# A nanobody against translation initiation factor IF-1

A loop tyrosine, flanked by a proline and an aspartate, is the most distinctive residue of this site on translation initiation factor IF-1. The site also takes in a helical stretch and strands that mix acidic and hydrophobic side chains.

Target sequence: MSKSEVIEVEAQVVQALPNTMFRCEFELGGKKHMVLTHIAGRLRKNFIRILPGDNVRLELSPYDLTRGRITRRL

Starting nanobody: EVQLVESGGGVVQPGGSLRLSCAASGFTIGDYPMYWYRQAAGIERELIAAIIRDGSTYYVDSVKGRFTISRDNSENTMYLQMNSLRAEDTGLYYCARLEIKRRRRRNKLDLIWGQGTLVTVSS

The two are predicted to dock like this:
Amino acid sequence: MSKSEVIEVEAQVVQALPNTMFRCEFELGGKKHMVLTHIAGRLRKNFIRILPGDNVRLELSPYDLTRGRITRRL
Amino acid sequence: EVQLVESGGGVVQPGGSLRLSCAASGFTIGDYPMYWYRQAAGIERELIAAIIRDGSTYYVDSVKGRFTISRDNSENTMYLQMNSLRAEDTGLYYCARLEIKRRRRRNKLDLIWGQGTLVTVSS
């Protein structure tokens, strides 16, 4: 029984959404790929603001490439 | 050489069923996360289902309950069973394998695609 492998990518925030969620984009195979993300608890606890246009590091699950977690503002 | 070949597409009435196949060569299908994507005319390819190494499956909401992804490691083949088909399911269906190229602190993601199989749901 194996655990999910975490995939790290860099992305740009396109839109802020309610409930500390964000729509981000990155390149996948040369095309823009949109990802719905939430912020990691560490960022929320440290009051890190995420704004459209920011570059961020995401963690993606290989099981659902349309969802991710923002782990760092770059 | 890694190859994916989809088959099983066709024309079907709303409410009907189809089973798609994705035959893999050049790698063992059970060793990688595998995906089904679909592409309607004028729209980007969208992820619809995934199966991971341990056999766990995931679906986007629009197909959950109607589509079933599975694989047969002895045939090195992945399947998509599509039931209760709707007009909006019309499109070109692709299987894909995730490829990760690691670069320092940043991964580059790519998908290895098949050529696609056409599904048309029409009255």

All structures and outcomes below were computed from a structural model and remain unverified by experiment. Numbering runs sequentially along each chain, not by an antibody scheme. Each candidate was made from the best design so far, called the parent.

## Around the target's tyrosine loop and G29

The first edit was Y58N in CDR2. The starting design had no reliable pose, so Y58 had no assignable partners. With N58, the binder was predicted to bind more readily, and it became the parent. The asparagine lay against target Y63, perhaps fitting where a second bulky ring could not.

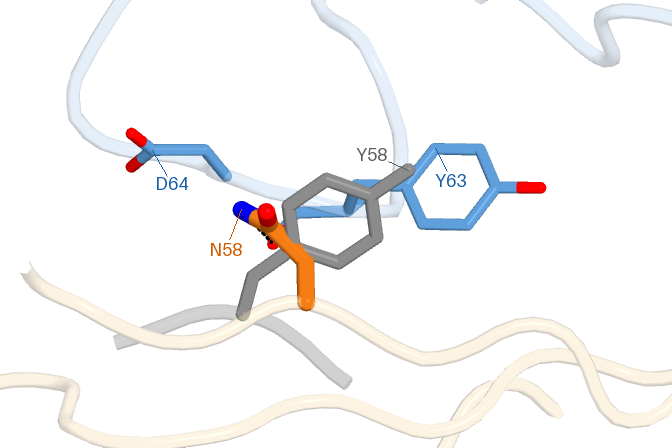
Y58N beside target Y63 and D64, with the old side chain gray, the new one orange and target residues blue. Dashes in these pictures mark polar contacts in a single prediction; the text goes by what most predictions agree on, which may be fewer bonds.

P33F replaced a CDR1 proline that had no steady contact. Modelled engagement intensified, and the edit was kept. F33 reached target E5, I7 and P62, probably covering nonpolar surface that proline had left exposed.

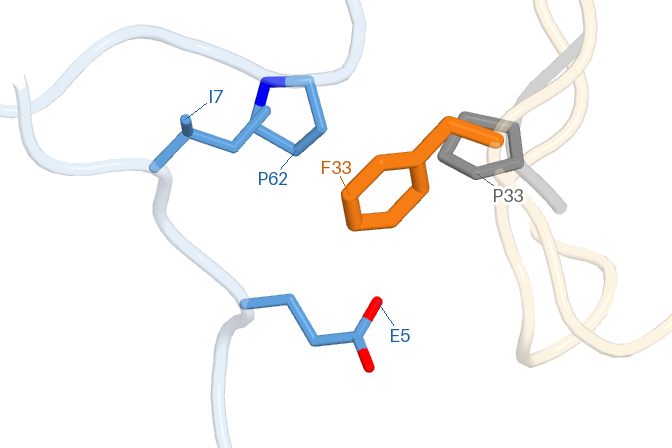
P33F with target E5, I7 and P62.

D110N changed a CDR3 aspartate resting against target G29. The bottom line was unaffected predicted binding, so the parent stayed. Asparagine made the same contact, suggesting that the charge mattered little.

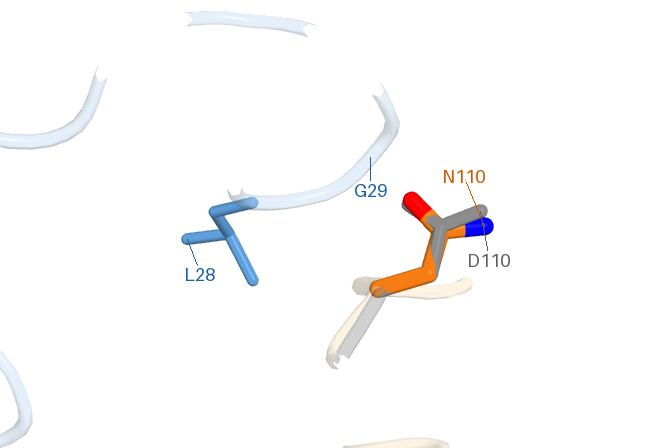
D110N with target L28 and G29.

## CDR2 and its neighbors, facing target E5 and Y63

D54S and S56G came together in CDR2, where D54 had no stable partner and S56 leaned on target Y63. With both introduced, the computed verdict was improvement, and both were carried forward. S54 grazed target E5, G56 only brushed target Y63, and binder R53 gained a hydrogen bond to the backbone of target S4. Removing a negative charge near a glutamate may have helped, as may glycine's flexibility, but neither edit was tested alone.

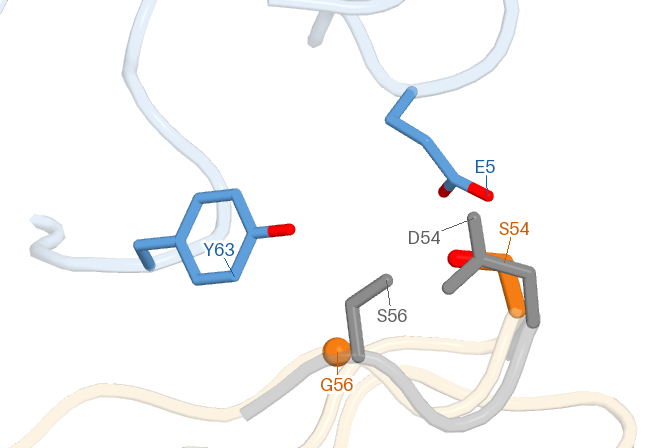
S56G and D54S with target E5 and Y63.

Next, I52M was paired with D110Y. Binder I52 sat against target E5, P62 and Y63, and D110 against target G29. In predicted binding, this candidate was inferior to the parent and was dropped. M52 kept the proline and tyrosine contacts but lost the glutamate, Y110 stayed on target G29, and binder N58 gained a hydrogen bond to the backbone of target Y63. Flexible methionine may have filled the space less well than branched isoleucine, although Y110 could share the blame.

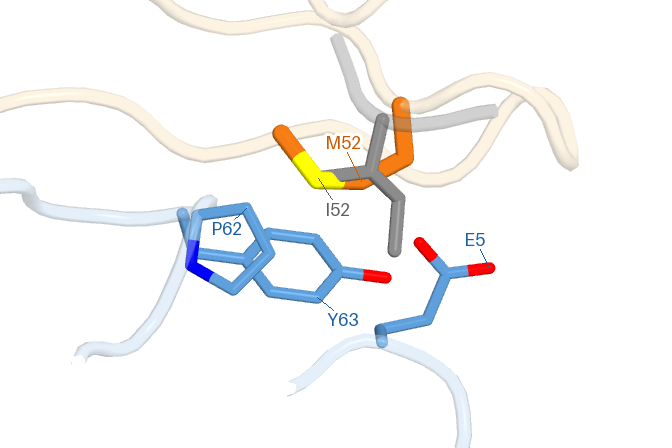
I52M with target E5, P62 and Y63.

G56F put a ring on the glycine that skimmed target Y63. The binder was now predicted to bind far less readily, so glycine stayed. F56 did make fuller contact with that tyrosine. Its bulk may have been awkward here, or the CDR2 turn may have preferred a backbone shape that glycine adopts easily.

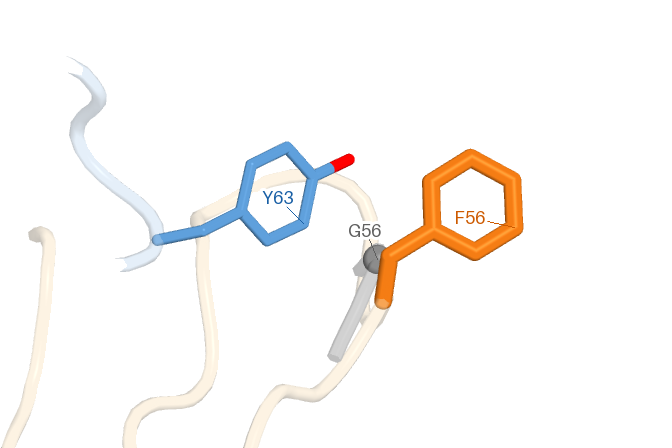
G56F with target Y63.

F33P and D110T altered the ring touching target E5, I7 and P62 and the aspartate beside target G29. Modelled engagement waned sharply, and the parent stood. P33 held no steady contact and T110 only grazed target L28 and G29, though the backbone of binder S54 gained a hydrogen bond to target E5. Losing the ring was the likely main cost, given the earlier result for P33F alone, but threonine may have contributed.

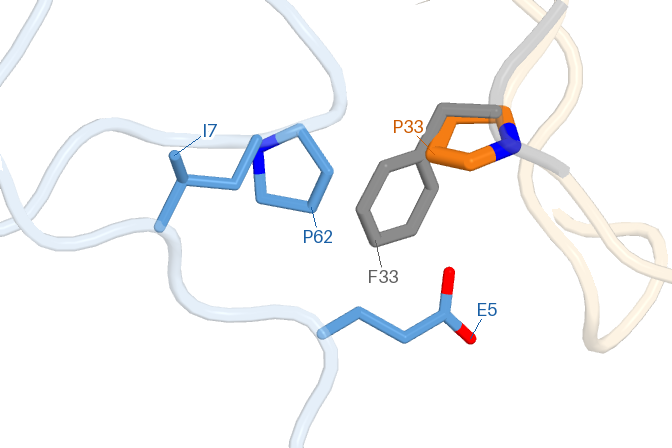
F33P with target E5, I7 and P62.

## Across the CDRs and the target's strands

Y32N in CDR1 and K108I in CDR3 replaced residues with no lasting hold on the target. The upshot was improved predicted binding, and this became the parent. Neither new residue made steady contact either. Elsewhere, binder S54 gained hydrogen bonds to target E5 through backbone and side chain, and binder L111 reached target L65. The effect was presumably indirect, through loop shape, and could not be assigned to either edit.

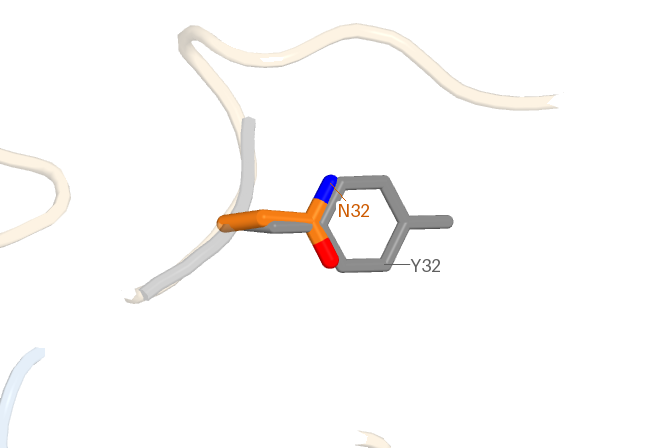
Y32N, with no target residue close enough to be drawn.

I52Y and L111W changed the isoleucine against target E5, P62 and Y63 and a CDR3 leucine against target L28 and L65. Once they were introduced, the computed verdict was severe impairment, and neither was kept. Y52 held target P62 and Y63 and hydrogen-bonded to the latter's backbone, but lost E5. W111 kept the leucine's partners, and binder L109 gained target L28. However, binder L47 and A50 came away from target D64 and Y63, respectively, suggesting that the added bulk displaced the tyrosine loop.

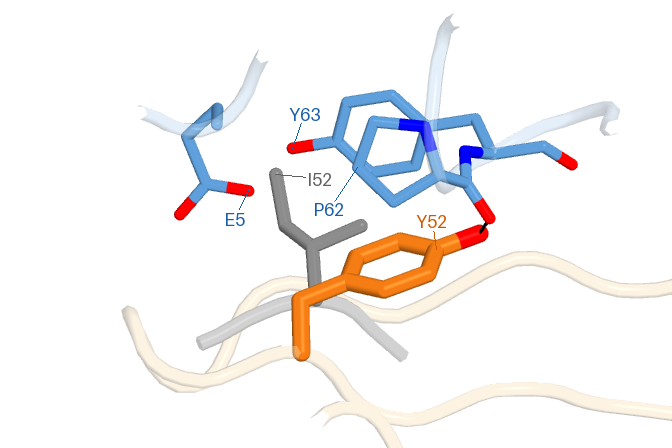
I52Y with target E5, P62 and Y63.

R106K swapped a CDR3 arginine that lightly touched target E10. For binding, the candidate was predicted to be on par with the parent, which stayed. Lysine settled more closely against the glutamate, but either positive side chain apparently served.

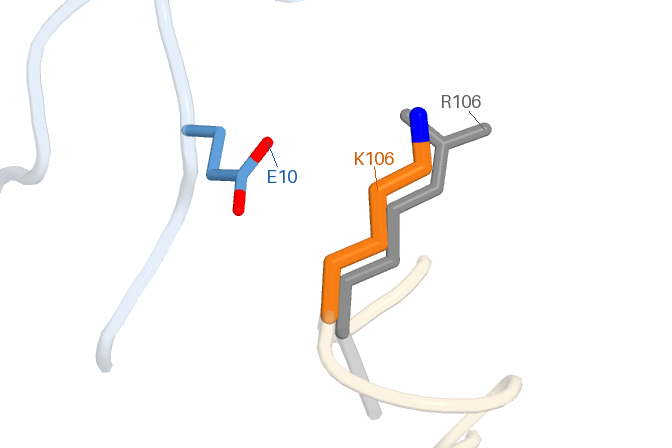
R106K with target E10.

I52H and N58W replaced the isoleucine contacting target E5, P62 and Y63 and the asparagine beside that same tyrosine. So edited, the binder was expected to bind far less readily and was set aside. H52 traded packing against target E5 for a hydrogen bond while keeping its other partners, W58 covered target Y63 and D64, and binder R53 formed a salt bridge with target E5. Meanwhile, binder F33 lost target I7, framework L47 lost target D64, and R53 lost its bond to target S4. The new contacts seemingly came at the expense of the wider fit.

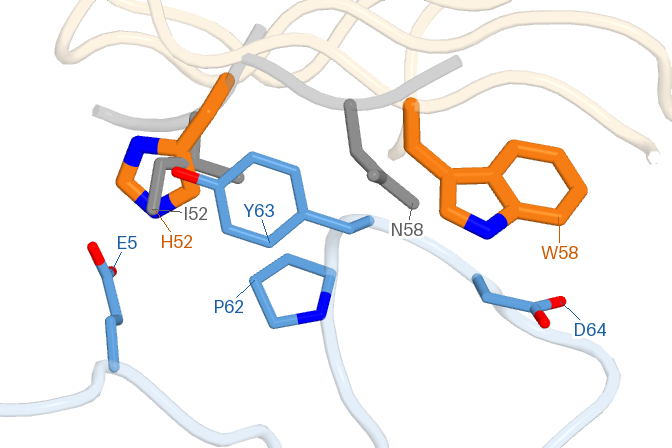
I52H and N58W with target E5, P62, Y63 and D64.

D110N was then tried on the current parent, where the aspartate still lay against target G29. Modelled engagement persisted essentially unchanged, and D110 stayed. N110 preserved the contact, again implying little need for the charge.

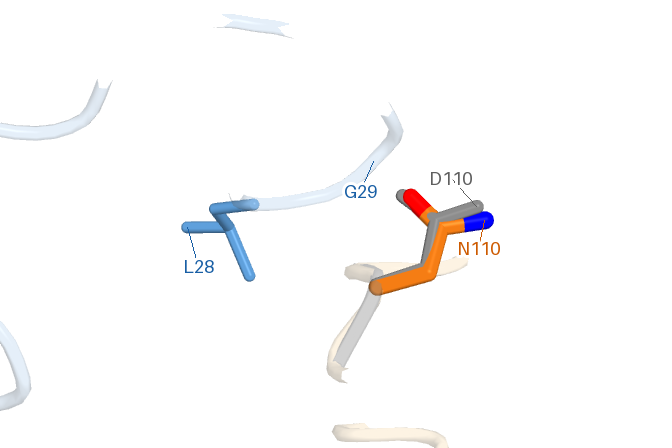
D110N beside target L28 and G29.

R53K in CDR2 and N107R in CDR3 changed residues that hydrogen-bonded to the target backbone at S4 and E8, respectively. The bottom line was poorer predicted binding, and both were dropped. K53 kept its bond and added packing and a backbone hydrogen bond with target E5, whereas R107 merely rested against target E8. Binder L47 and L111 also lost target D64 and L65, respectively. Losing the short asparagine's hydrogen bond was a plausible cause, though the pairing left that open.

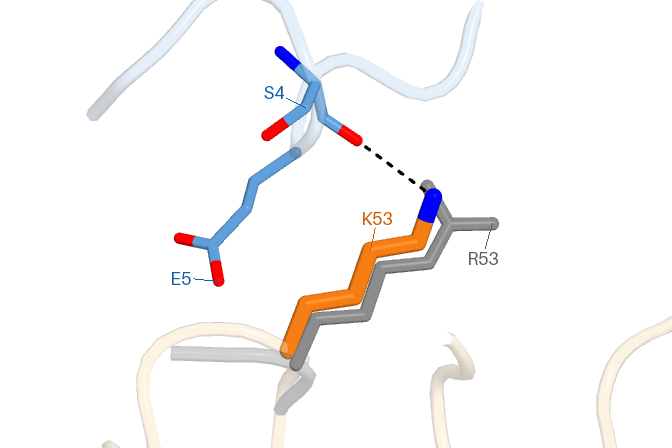
R53K with target S4 and E5.

R103E reversed the charge of a CDR3 residue with no steady partner. With it introduced, the computed verdict was no real change, and the parent remained. E103 found no partner either, which probably explained the tolerance.

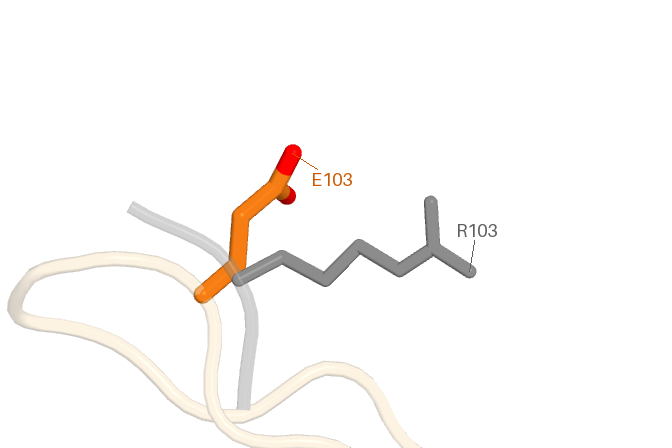
R103E, with no target residue near enough to be drawn.

## Along the target backbone at P62 and S4

Y35F removed the hydroxyl from a CDR1 tyrosine that hydrogen-bonded to the backbone of target P62 and lay against target L65. In modelled binding, it roughly matched the parent and was not adopted. F35 nestled against both residues without the bond, so the hydroxyl appeared dispensable.

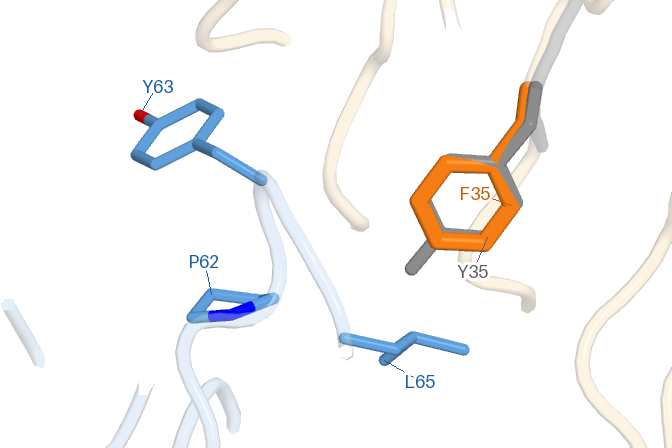
Y35F with target P62, Y63 and L65.

Y35L put leucine in place of that same tyrosine, the partner of target P62 and L65. The binder was now predicted to bind far less readily, and Y35 stayed. No dependable pose emerged, so new contacts could not be read. Taken with Y35F, this suggested that the ring's reach and flat shape mattered beyond simple hydrophobicity.

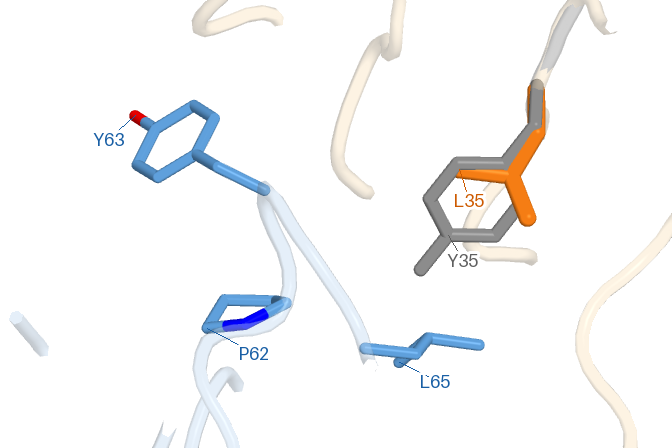
Y35L laid onto the parent's pose, with target P62, Y63 and L65.

R53G and T57I changed the arginine bonded to the backbone of target S4 and a CDR2 threonine skimming target Y63. Predicted engagement waned, and the parent was retained. G53 made no steady contact, I57 still only brushed the tyrosine, and binder S54 lost its backbone bond to target E5. A looser hold on the target's helix was a likely cause, although the edits were not separated.

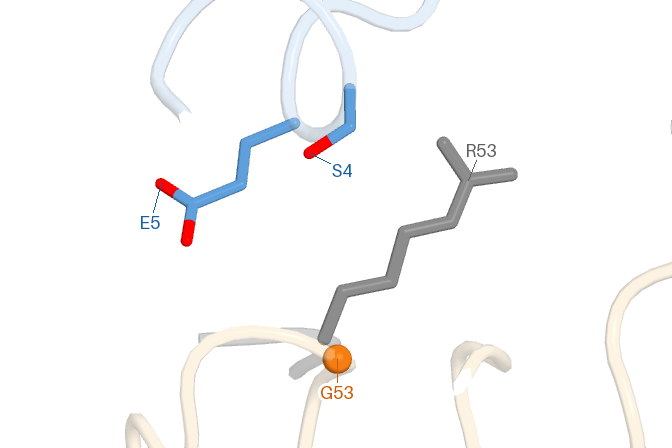
R53G with target S4 and E5.

## The interface as a whole

The best design carried Y32N, P33F, D54S, S56G, Y58N and K108I. It had a confidently modelled interface and was predicted to bind far better than the start.

Final sequence: EVQLVESGGGVVQPGGSLRLSCAASGFTIGDNFMYWYRQAAGIERELIAAIIRSGGTNYVDSVKGRFTISRDNSENTMYLQMNSLRAEDTGLYYCARLEIKRRRRRNILDLIWGQGTLVTVSS

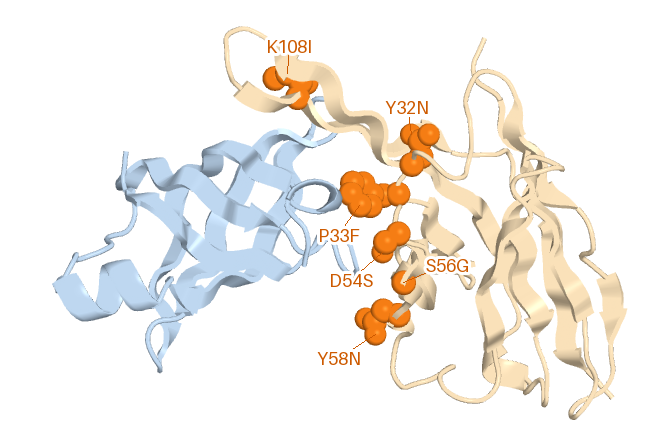
The final complex, with the target pale blue, the binder pale orange and side chains that differ from the start as orange spheres.

The predictions favored a close, largely hydrophobic fit around the target's P62–L65 loop. On the binder, that meant aromatic rings at 33 and 35, isoleucine at 52, a compact asparagine at 58 and glycine at 56, supported by L47, A50, L98 and L111.

Around that core, they favored hydrogen bonds from binder R53, S54 and N107 to target S4, E5 and E8, respectively. Binder I100 covered target I7, while L109 met target V9 and F26 and paired its backbone with target G29, though neither binder position was varied. Binder 103 tolerated charge reversal, and 106 and 110 tolerated conservative swaps, all without predicted gain.

The predictions argued against removing the ring at 33 or 35 or adding one at 56. Less certainly, because those edits came in pairs, they also disfavored replacing I52, putting tryptophan at 58 or 111, and giving up the hydrogen bonds at 53 or 107. Extra local contacts did not pay off when others were lost across the interface.